Mutants of a helical minibinder for a cupin domain protein

The target is the cupin type-2 domain-containing protein from Pleurocapsales, with this sequence: MEIFKIPTLLDRLPLIDLNRIESEAAAEVRSSFINLGEFDRGTATLIKYAGETPWERHVDGDEFFYLLEGELRVTLLTEDMQEFVLTSGDTCIVPRNVWHRSKADSQVTLLALIASEHGAVSYAEDPRIAI

The binder is a minibinder of 92 residues, and its starting sequence was: SEEERKKLIKKTIKTLKEFAKEFAESEEDLETIHAAFVWQGKFLLKRFKAQGNPAADKFEKLLLKVGNMLVKKYKDEIVKDINETVEWLKKQ

Co-folded model of the target and the binder:
Amino acid sequence: MEIFKIPTLLDRLPLIDLNRIESEAAAEVRSSFINLGEFDRGTATLIKYAGETPWERHVDGDEFFYLLEGELRVTLLTEDMQEFVLTSGDTCIVPRNVWHRSKADSQVTLLALIASEHGAVSYAEDPRIAI
Amino acid sequence: SEEERKKLIKKTIKTLKEFAKEFAESEEDLETIHAAFVWQGKFLLKRFKAQGNPAADKFEKLLLKVGNMLVKKYKDEIVKDINETVEWLKKQ
């Protein structure tokens, strides 16, 4: 068992700006994802970023978000498109198998617990139509 | 503009080799490297298309394949797929 002191990690966590990646070095981008460990088949991750993620869904389990800092716009593609805004201190559960995408207009710090090792990614505007 | 095309290909090869190295050498951070590849990949794909980079279509296929793989099980296949894309680019 390893203990992580999140306030200490926040001091050293670099920002990934998805709108302005000036370095294409893989190691530099990876350094903004801190692996907090595995639980069951899933992972716990701390990340600081700005910009928009791709569409993702997790097949085998749900995802827990805890927003430590900033404002995060989360989009879920159910039958109707649903948008939620998280602010500092907010949490939510992203259901398994639901396409979701997140957008941070300024930097956010997110604790994400993904209870799944299997997922899907899409770079399309609507991931439900493209096969 | 053939010299510009060759420069874009060379830079793309360098970037892909760095990702292949990250995947191949990692034992404890595979999920993190995979997530970083997927997220950085969205930006790179957008940039490649804006540049008219000849790698754009091939890179998009690589991203979709790798992004949908179970990384803990298929690390060696991911490294192989990235390296095959590098070899394809060398012939362009």

Every structure and every verdict on binding below was computed; nothing was measured in the laboratory.

The first mutant was K42H/L44N, with both replacements in helix 2 of the binder. Recognition of the target was predicted to be better than with the starting design, so both were carried forward. Lys42 had made a salt bridge with the target's Glu52 but also sat near its Arg101, a like charge. His42 gave up the salt bridge, kept its packing against the target's Thr53, Pro54 and Tyr123, and placed a side-chain hydrogen bond on the backbone of Glu52. Easing the repulsion from Arg101 may have helped. Residue 44 had no steady contact before or after, so its share is unknown.

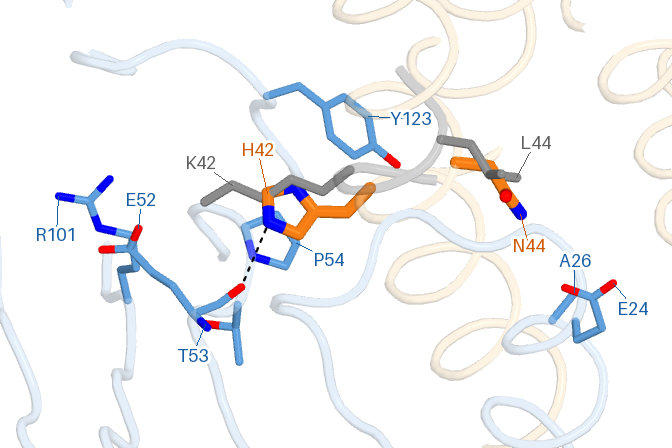
K42H and L44N beside the target's Glu52, Thr53, Pro54, Arg101 and Tyr123, with the old side chains in gray, the new ones in orange and the target's residues in blue. In every panel, a dashed line is a polar contact in that particular model; some don't hold up in repeat predictions, and the text doesn't count them.

The next mutant, W39M/L45I, also changed helix 2. Set against the best design so far, its predicted binding was far inferior, and neither replacement was kept. The binder's Trp39 had packed against the target's Leu18, Phe33, Ile47, Tyr49, Thr53 and Pro54 and hydrogen-bonded to Glu56; Met39 kept only Leu18. Ile45 still met the target's Tyr123, as Leu45 had. The likeliest reason is that methionine lacks the broad aromatic surface of tryptophan, though the two replacements were not separated.

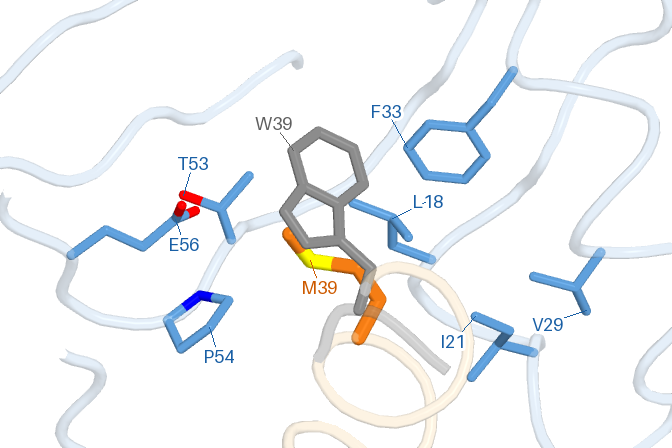
W39M beside the target's Leu18, Phe33, Thr53, Pro54 and Glu56.

E22R/E31V/I33L changed one residue in helix 1 and two in helix 2. Predicted binding was lower than for the best design so far, and the mutant was dropped. The binder's Glu22 had formed a salt bridge with the target's Arg30, whereas Arg22 brought a second positive charge close to it, and that repulsion probably hurt. Val31 kept the contact with the target's Thr43 but lost the one with Glu117, and Leu33 still packed against Arg30.

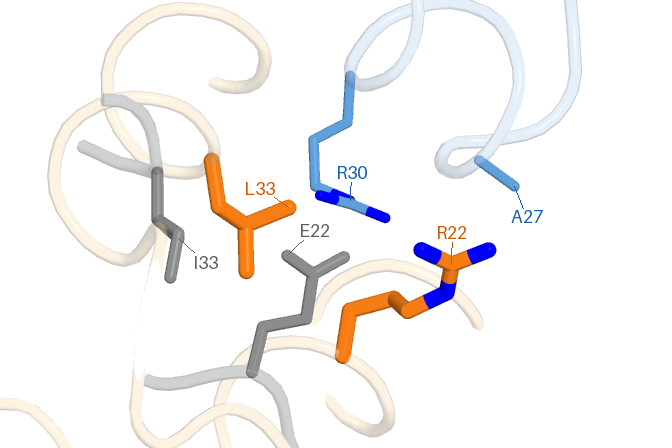
E22R and I33L beside the target's Ala27 and Arg30.

T32K/K72L paired a replacement in helix 2 with one in helix 4. The mutant showed much reduced binding in the predictions and was set aside. Thr32 had rested against the target's Phe33 and Asn35, and Lys72 had made a salt bridge with its Glu38. No reliable placement of the mutant emerged, so its new contacts cannot be read. A long, charged lysine may simply suit the space beside Phe33 less well than a small threonine.

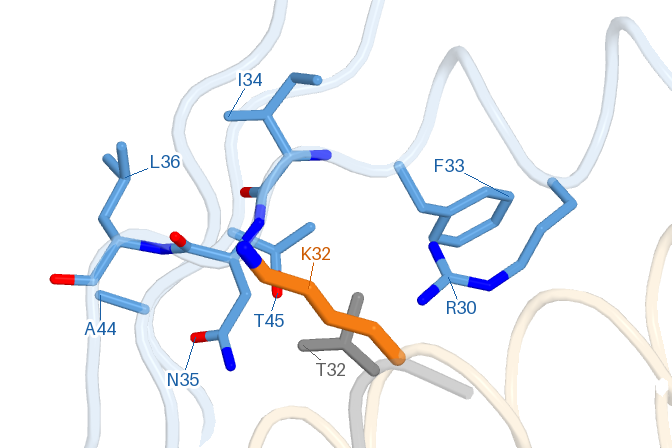
T32K, laid onto the earlier design's pose, beside the target's Arg30, Phe33 and Asn35.

I33Y/L63N touched helices 2 and 3. By prediction, the change seemed to hurt badly, and it was not kept. Ile33 had packed against the target's Arg30 and Leu63 against its Tyr123, but the model gave no trustworthy view of what replaced those contacts. Nothing here shows which of the two replacements did the damage, or how.

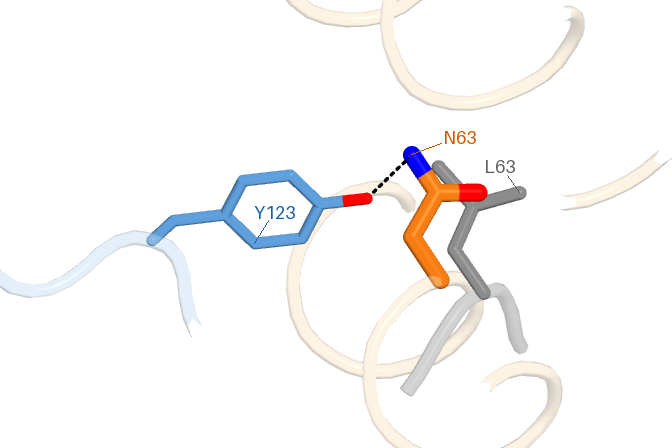
L63N beside the target's Tyr123.

N44S/R47K stayed within helix 2. This mutant was predicted to bind on par with the best design so far, which was left unchanged. Ser44, like Asn44, found no steady partner. Arg47 had hydrogen-bonded through its side chain to the backbone of the target's Ile21 and packed on Ile21 and Glu22; Lys47 made a salt bridge with Glu22 instead. Keeping the positive charge near that glutamate may explain why so little changed.

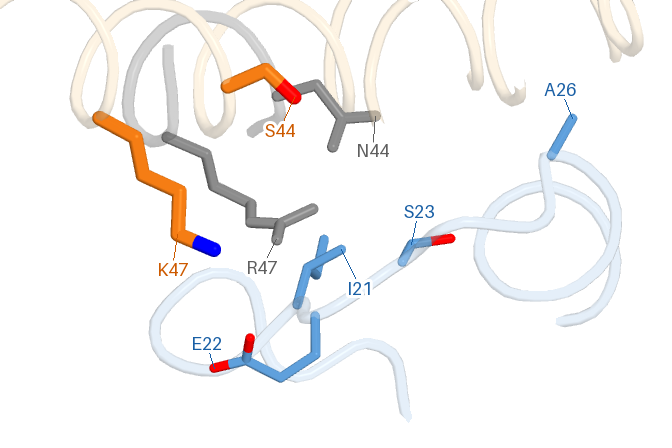
R47K and N44S beside the target's Ile21, Glu22, Ser23 and Ala26.

N68D/L70I altered the end of helix 3 and the loop after it. Recognition of the target was predicted to be much poorer, and both replacements were discarded. Asn68 had been well anchored: its backbone hydrogen-bonded to the target's His118, its side chain to the backbone of Val121, and it packed on Ala120. Leu70 had packed on Glu117 and His118. The mutant's own pose was too uncertain to interpret, but a negative charge in place of the neutral asparagine may have been unwelcome.

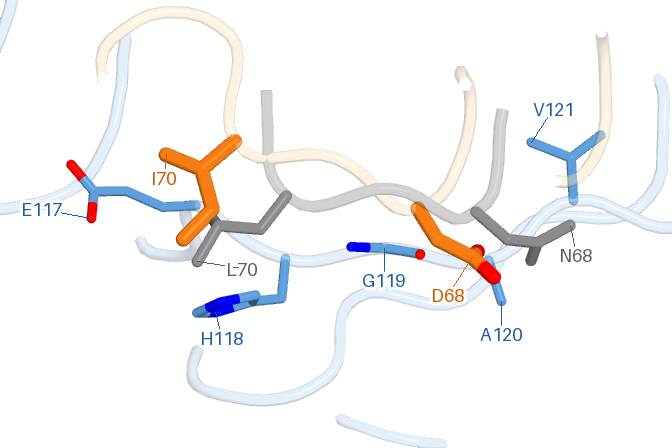
N68D and L70I beside the target's Glu117, His118, Ala120 and Val121.

F43E/N68Y combined helix 2 with helix 3. Set against the best design so far, it was predicted to bind far less well, and it went no further. Phe43 had packed on the target's Leu18, Arg20, Ile21 and Glu22, while Asn68 had the anchoring contacts just described. Again the model could not place the mutant firmly. Glutamate probably suited position 43 poorly, being charged beside Leu18 and Ile21.

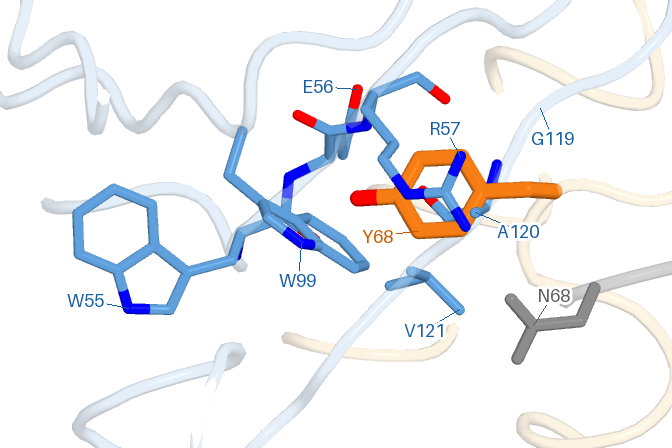
N68Y, laid onto the earlier design's pose, beside the target's Gly119, Ala120 and Val121.

L64M/N68R made two replacements in helix 3. Predicted binding was far lower, and the best design so far stood. Leu64 had packed against the target's Tyr123, a contact methionine might have been able to keep. Arg68 was the more drastic replacement, and its size and charge may have fitted badly where asparagine had been, but without a dependable pose this remains a guess.

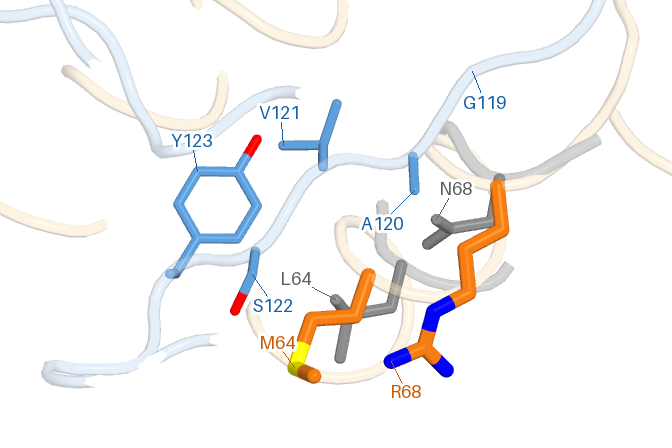
N68R and L64M beside the target's Ala120, Val121 and Tyr123.

E31M/L63M put methionine into helices 2 and 3. The mutant showed strongly reduced predicted binding and was rejected. Glu31 had packed on the target's Thr43 and Glu117, despite sharing a negative charge with the latter, and Leu63 had packed on Tyr123. Nothing in these contacts accounts for so large a loss, and the mutant's pose was unclear. Position 63 had now been changed to one polar and one nonpolar residue, with a poor result each time, so polarity alone does not explain its behavior.

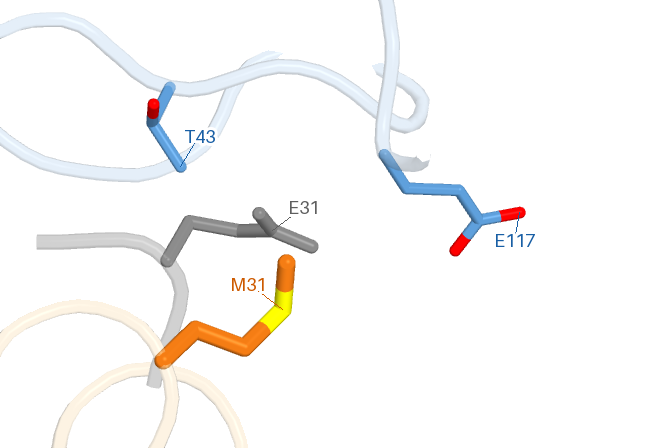
E31M, laid onto the earlier design's pose, beside the target's Thr43 and Glu117.

H42Y/F43Y placed two tyrosines side by side in helix 2. The change seemed, by computation, to hurt a great deal, and neither was retained. His42 had hydrogen-bonded through its side chain to the backbone of the target's Glu52 and packed on Thr53, Pro54 and Tyr123, while Phe43 had packed on Leu18, Arg20, Ile21 and Glu22. Tyrosine is bulkier than histidine and may not have fitted at 42, though no settled pose was available to check this, and the pair was not tested apart.

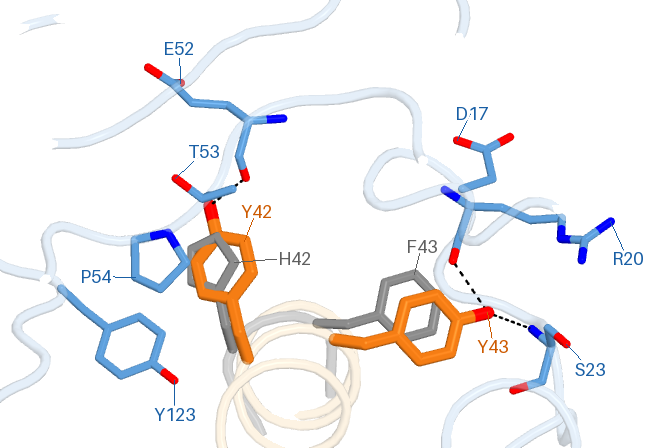
H42Y and F43Y beside the target's Glu52, Thr53, Pro54 and Tyr123.

F19Y/E22L changed two residues of helix 1. The mutant was predicted to bind better than the best design so far, and both replacements were carried forward. Phe19 and Glu22 had both packed on the target's Arg30, Glu22 with a salt bridge as well. Tyr19 and Leu22 packed on Ala26 instead. The gain came despite the lost salt bridge, perhaps because nonpolar leucine suits an alanine better than a charged side chain does. The part played by Tyr19 was not isolated.

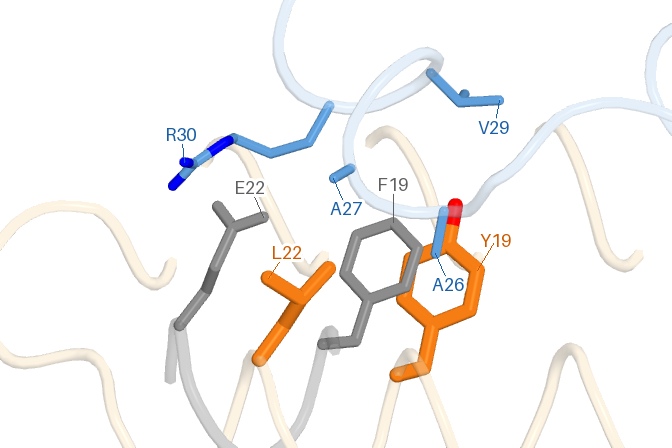
F19Y and E22L beside the target's Ala26 and Arg30.

F43P/N68S/L70Q spanned helix 2, helix 3 and the loop after it. Recognition of the target was predicted to be intact, at about the same level, so the best design so far was not replaced. Pro43 kept the packing on the target's Leu18 and Ile21. Ser68 lost the hydrogen bonds of Asn68 and made only faint contact with His118 and Gly119, while Gln70 exchanged Glu117 for His118. The contacts do not show why these losses cost so little.

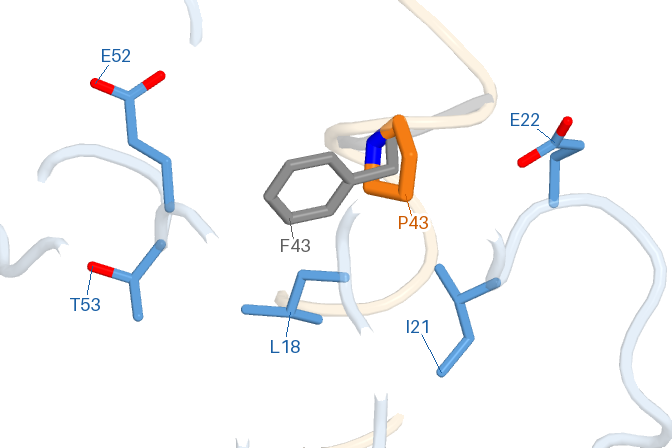
F43P beside the target's Leu18, Ile21 and Glu52.

L22Q/E31V/K72I reached across helices 1, 2 and 4. Set against the best design so far, its modelled binding was far inferior, and all three were dropped. Gln22 moved from the target's Ala26 to Arg30, Val31 had only a slight touch on Thr43, and Ile72 reached nothing steadily, where Lys72 had made a salt bridge with Glu38. Hydrogen bonds from the binder's Glu18, Gln40 and Asn68 disappeared too. One plausible contribution is that polar glutamine suits the surface around Ala26 less well than leucine, but the three replacements were not separated.

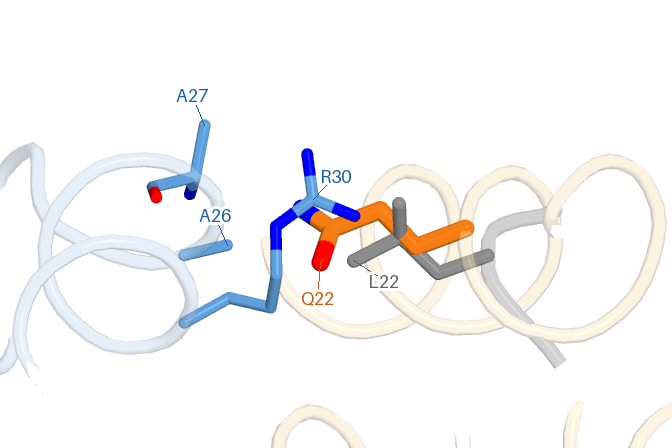
L22Q beside the target's Ala26, Ala27 and Arg30.

I33P/F43Y/N44L made three replacements in helix 2, the last restoring the starting residue. Predicted binding was higher, and all three were carried forward. Pro33 still packed on the target's Arg30. Tyr43 kept Leu18 and Ile21, added Asn19, and hydrogen-bonded through its side chain to the backbone of Glu52. Leu44 now packed on Glu22. Tyrosine's hydroxyl, absent from phenylalanine, probably made that new hydrogen bond possible, but the gain cannot be assigned to any one replacement. Lys72 also exchanged its salt bridge for a side-chain hydrogen bond to the backbone of the target's Arg41.

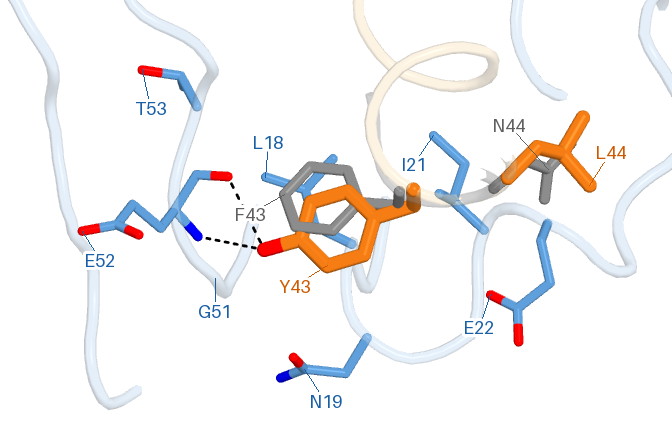
F43Y and N44L beside the target's Leu18, Asn19, Ile21, Glu22 and Glu52.

Y19N/K46R/E60N changed helices 1, 2 and 3. The mutant showed reduced predicted binding and was not kept. Asn19 only grazed the target's Ala26, on which Tyr19 had packed; asparagine is smaller and has no ring, which may be why. Arg46 touched Glu52 as lightly as Lys46 had, and Asn60 stayed at the margin, near Tyr123 and Ile131.

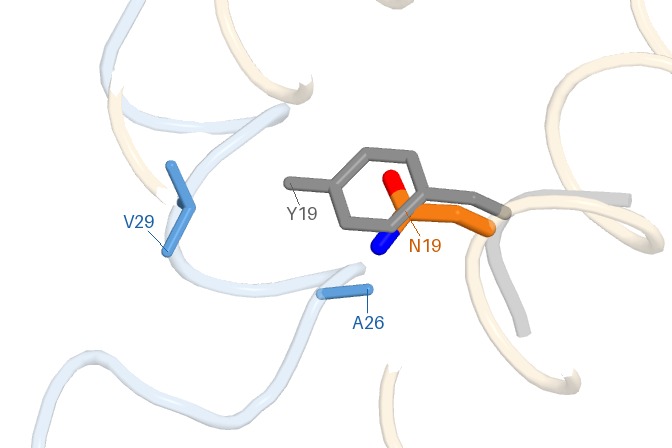
Y19N beside the target's Ala26 and Val29.

The best design overall was therefore the I33P/F43Y/N44L mutant, predicted to bind far better than the starting design. It differs from the start by F19Y, E22L, I33P, K42H and F43Y, and its sequence is: SEEERKKLIKKTIKTLKEYAKLFAESEEDLETPHAAFVWQGHYLLKRFKAQGNPAADKFEKLLLKVGNMLVKKYKDEIVKDINETVEWLKKQ

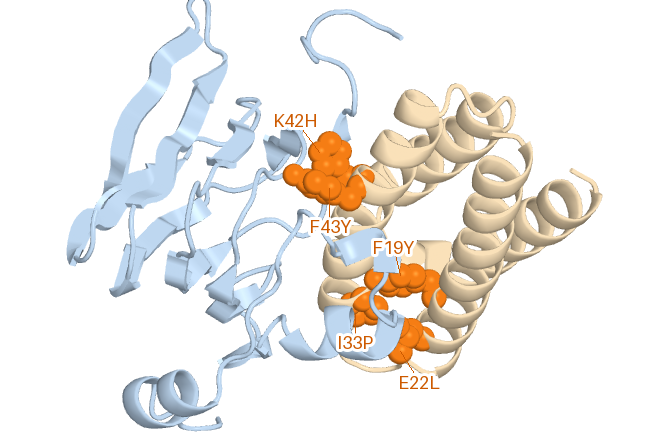
The whole final complex, with the target in pale blue, the binder in pale orange and the side chains that differ from the start as orange spheres.

For this target, the predictions favor a binder built around helix 2. Trp39 is its broadest contact, and a large aromatic side chain looks worth keeping there. Position 43 seems to want a nonpolar or aromatic residue: tyrosine appeared in both a better and a far worse mutant, so its companions may matter, and proline was tolerated, while glutamate looks risky. Histidine is the best-supported choice at 42, and a positive charge at 47 suits the target's Glu22. In helix 1, leucine at 22 and tyrosine at 19 are favored against Ala26; arginine or glutamine at 22 and asparagine at 19 came only with losses.

Leucines at 45, 63 and 64 face the target's Tyr123, and every mutant that changed one was predicted to do worse, always alongside another replacement. Asn68 is best left alone: aspartate, tyrosine and arginine accompanied large losses, though serine was tolerated in combination. Thr32, Glu31 and Lys72 also deserve caution, since no mutant that altered them improved. At 33, proline came with a gain, and leucine and tyrosine with losses. All of these replacements were made in combination, so single changes at 33, 43, 63 and 68 would teach the most next.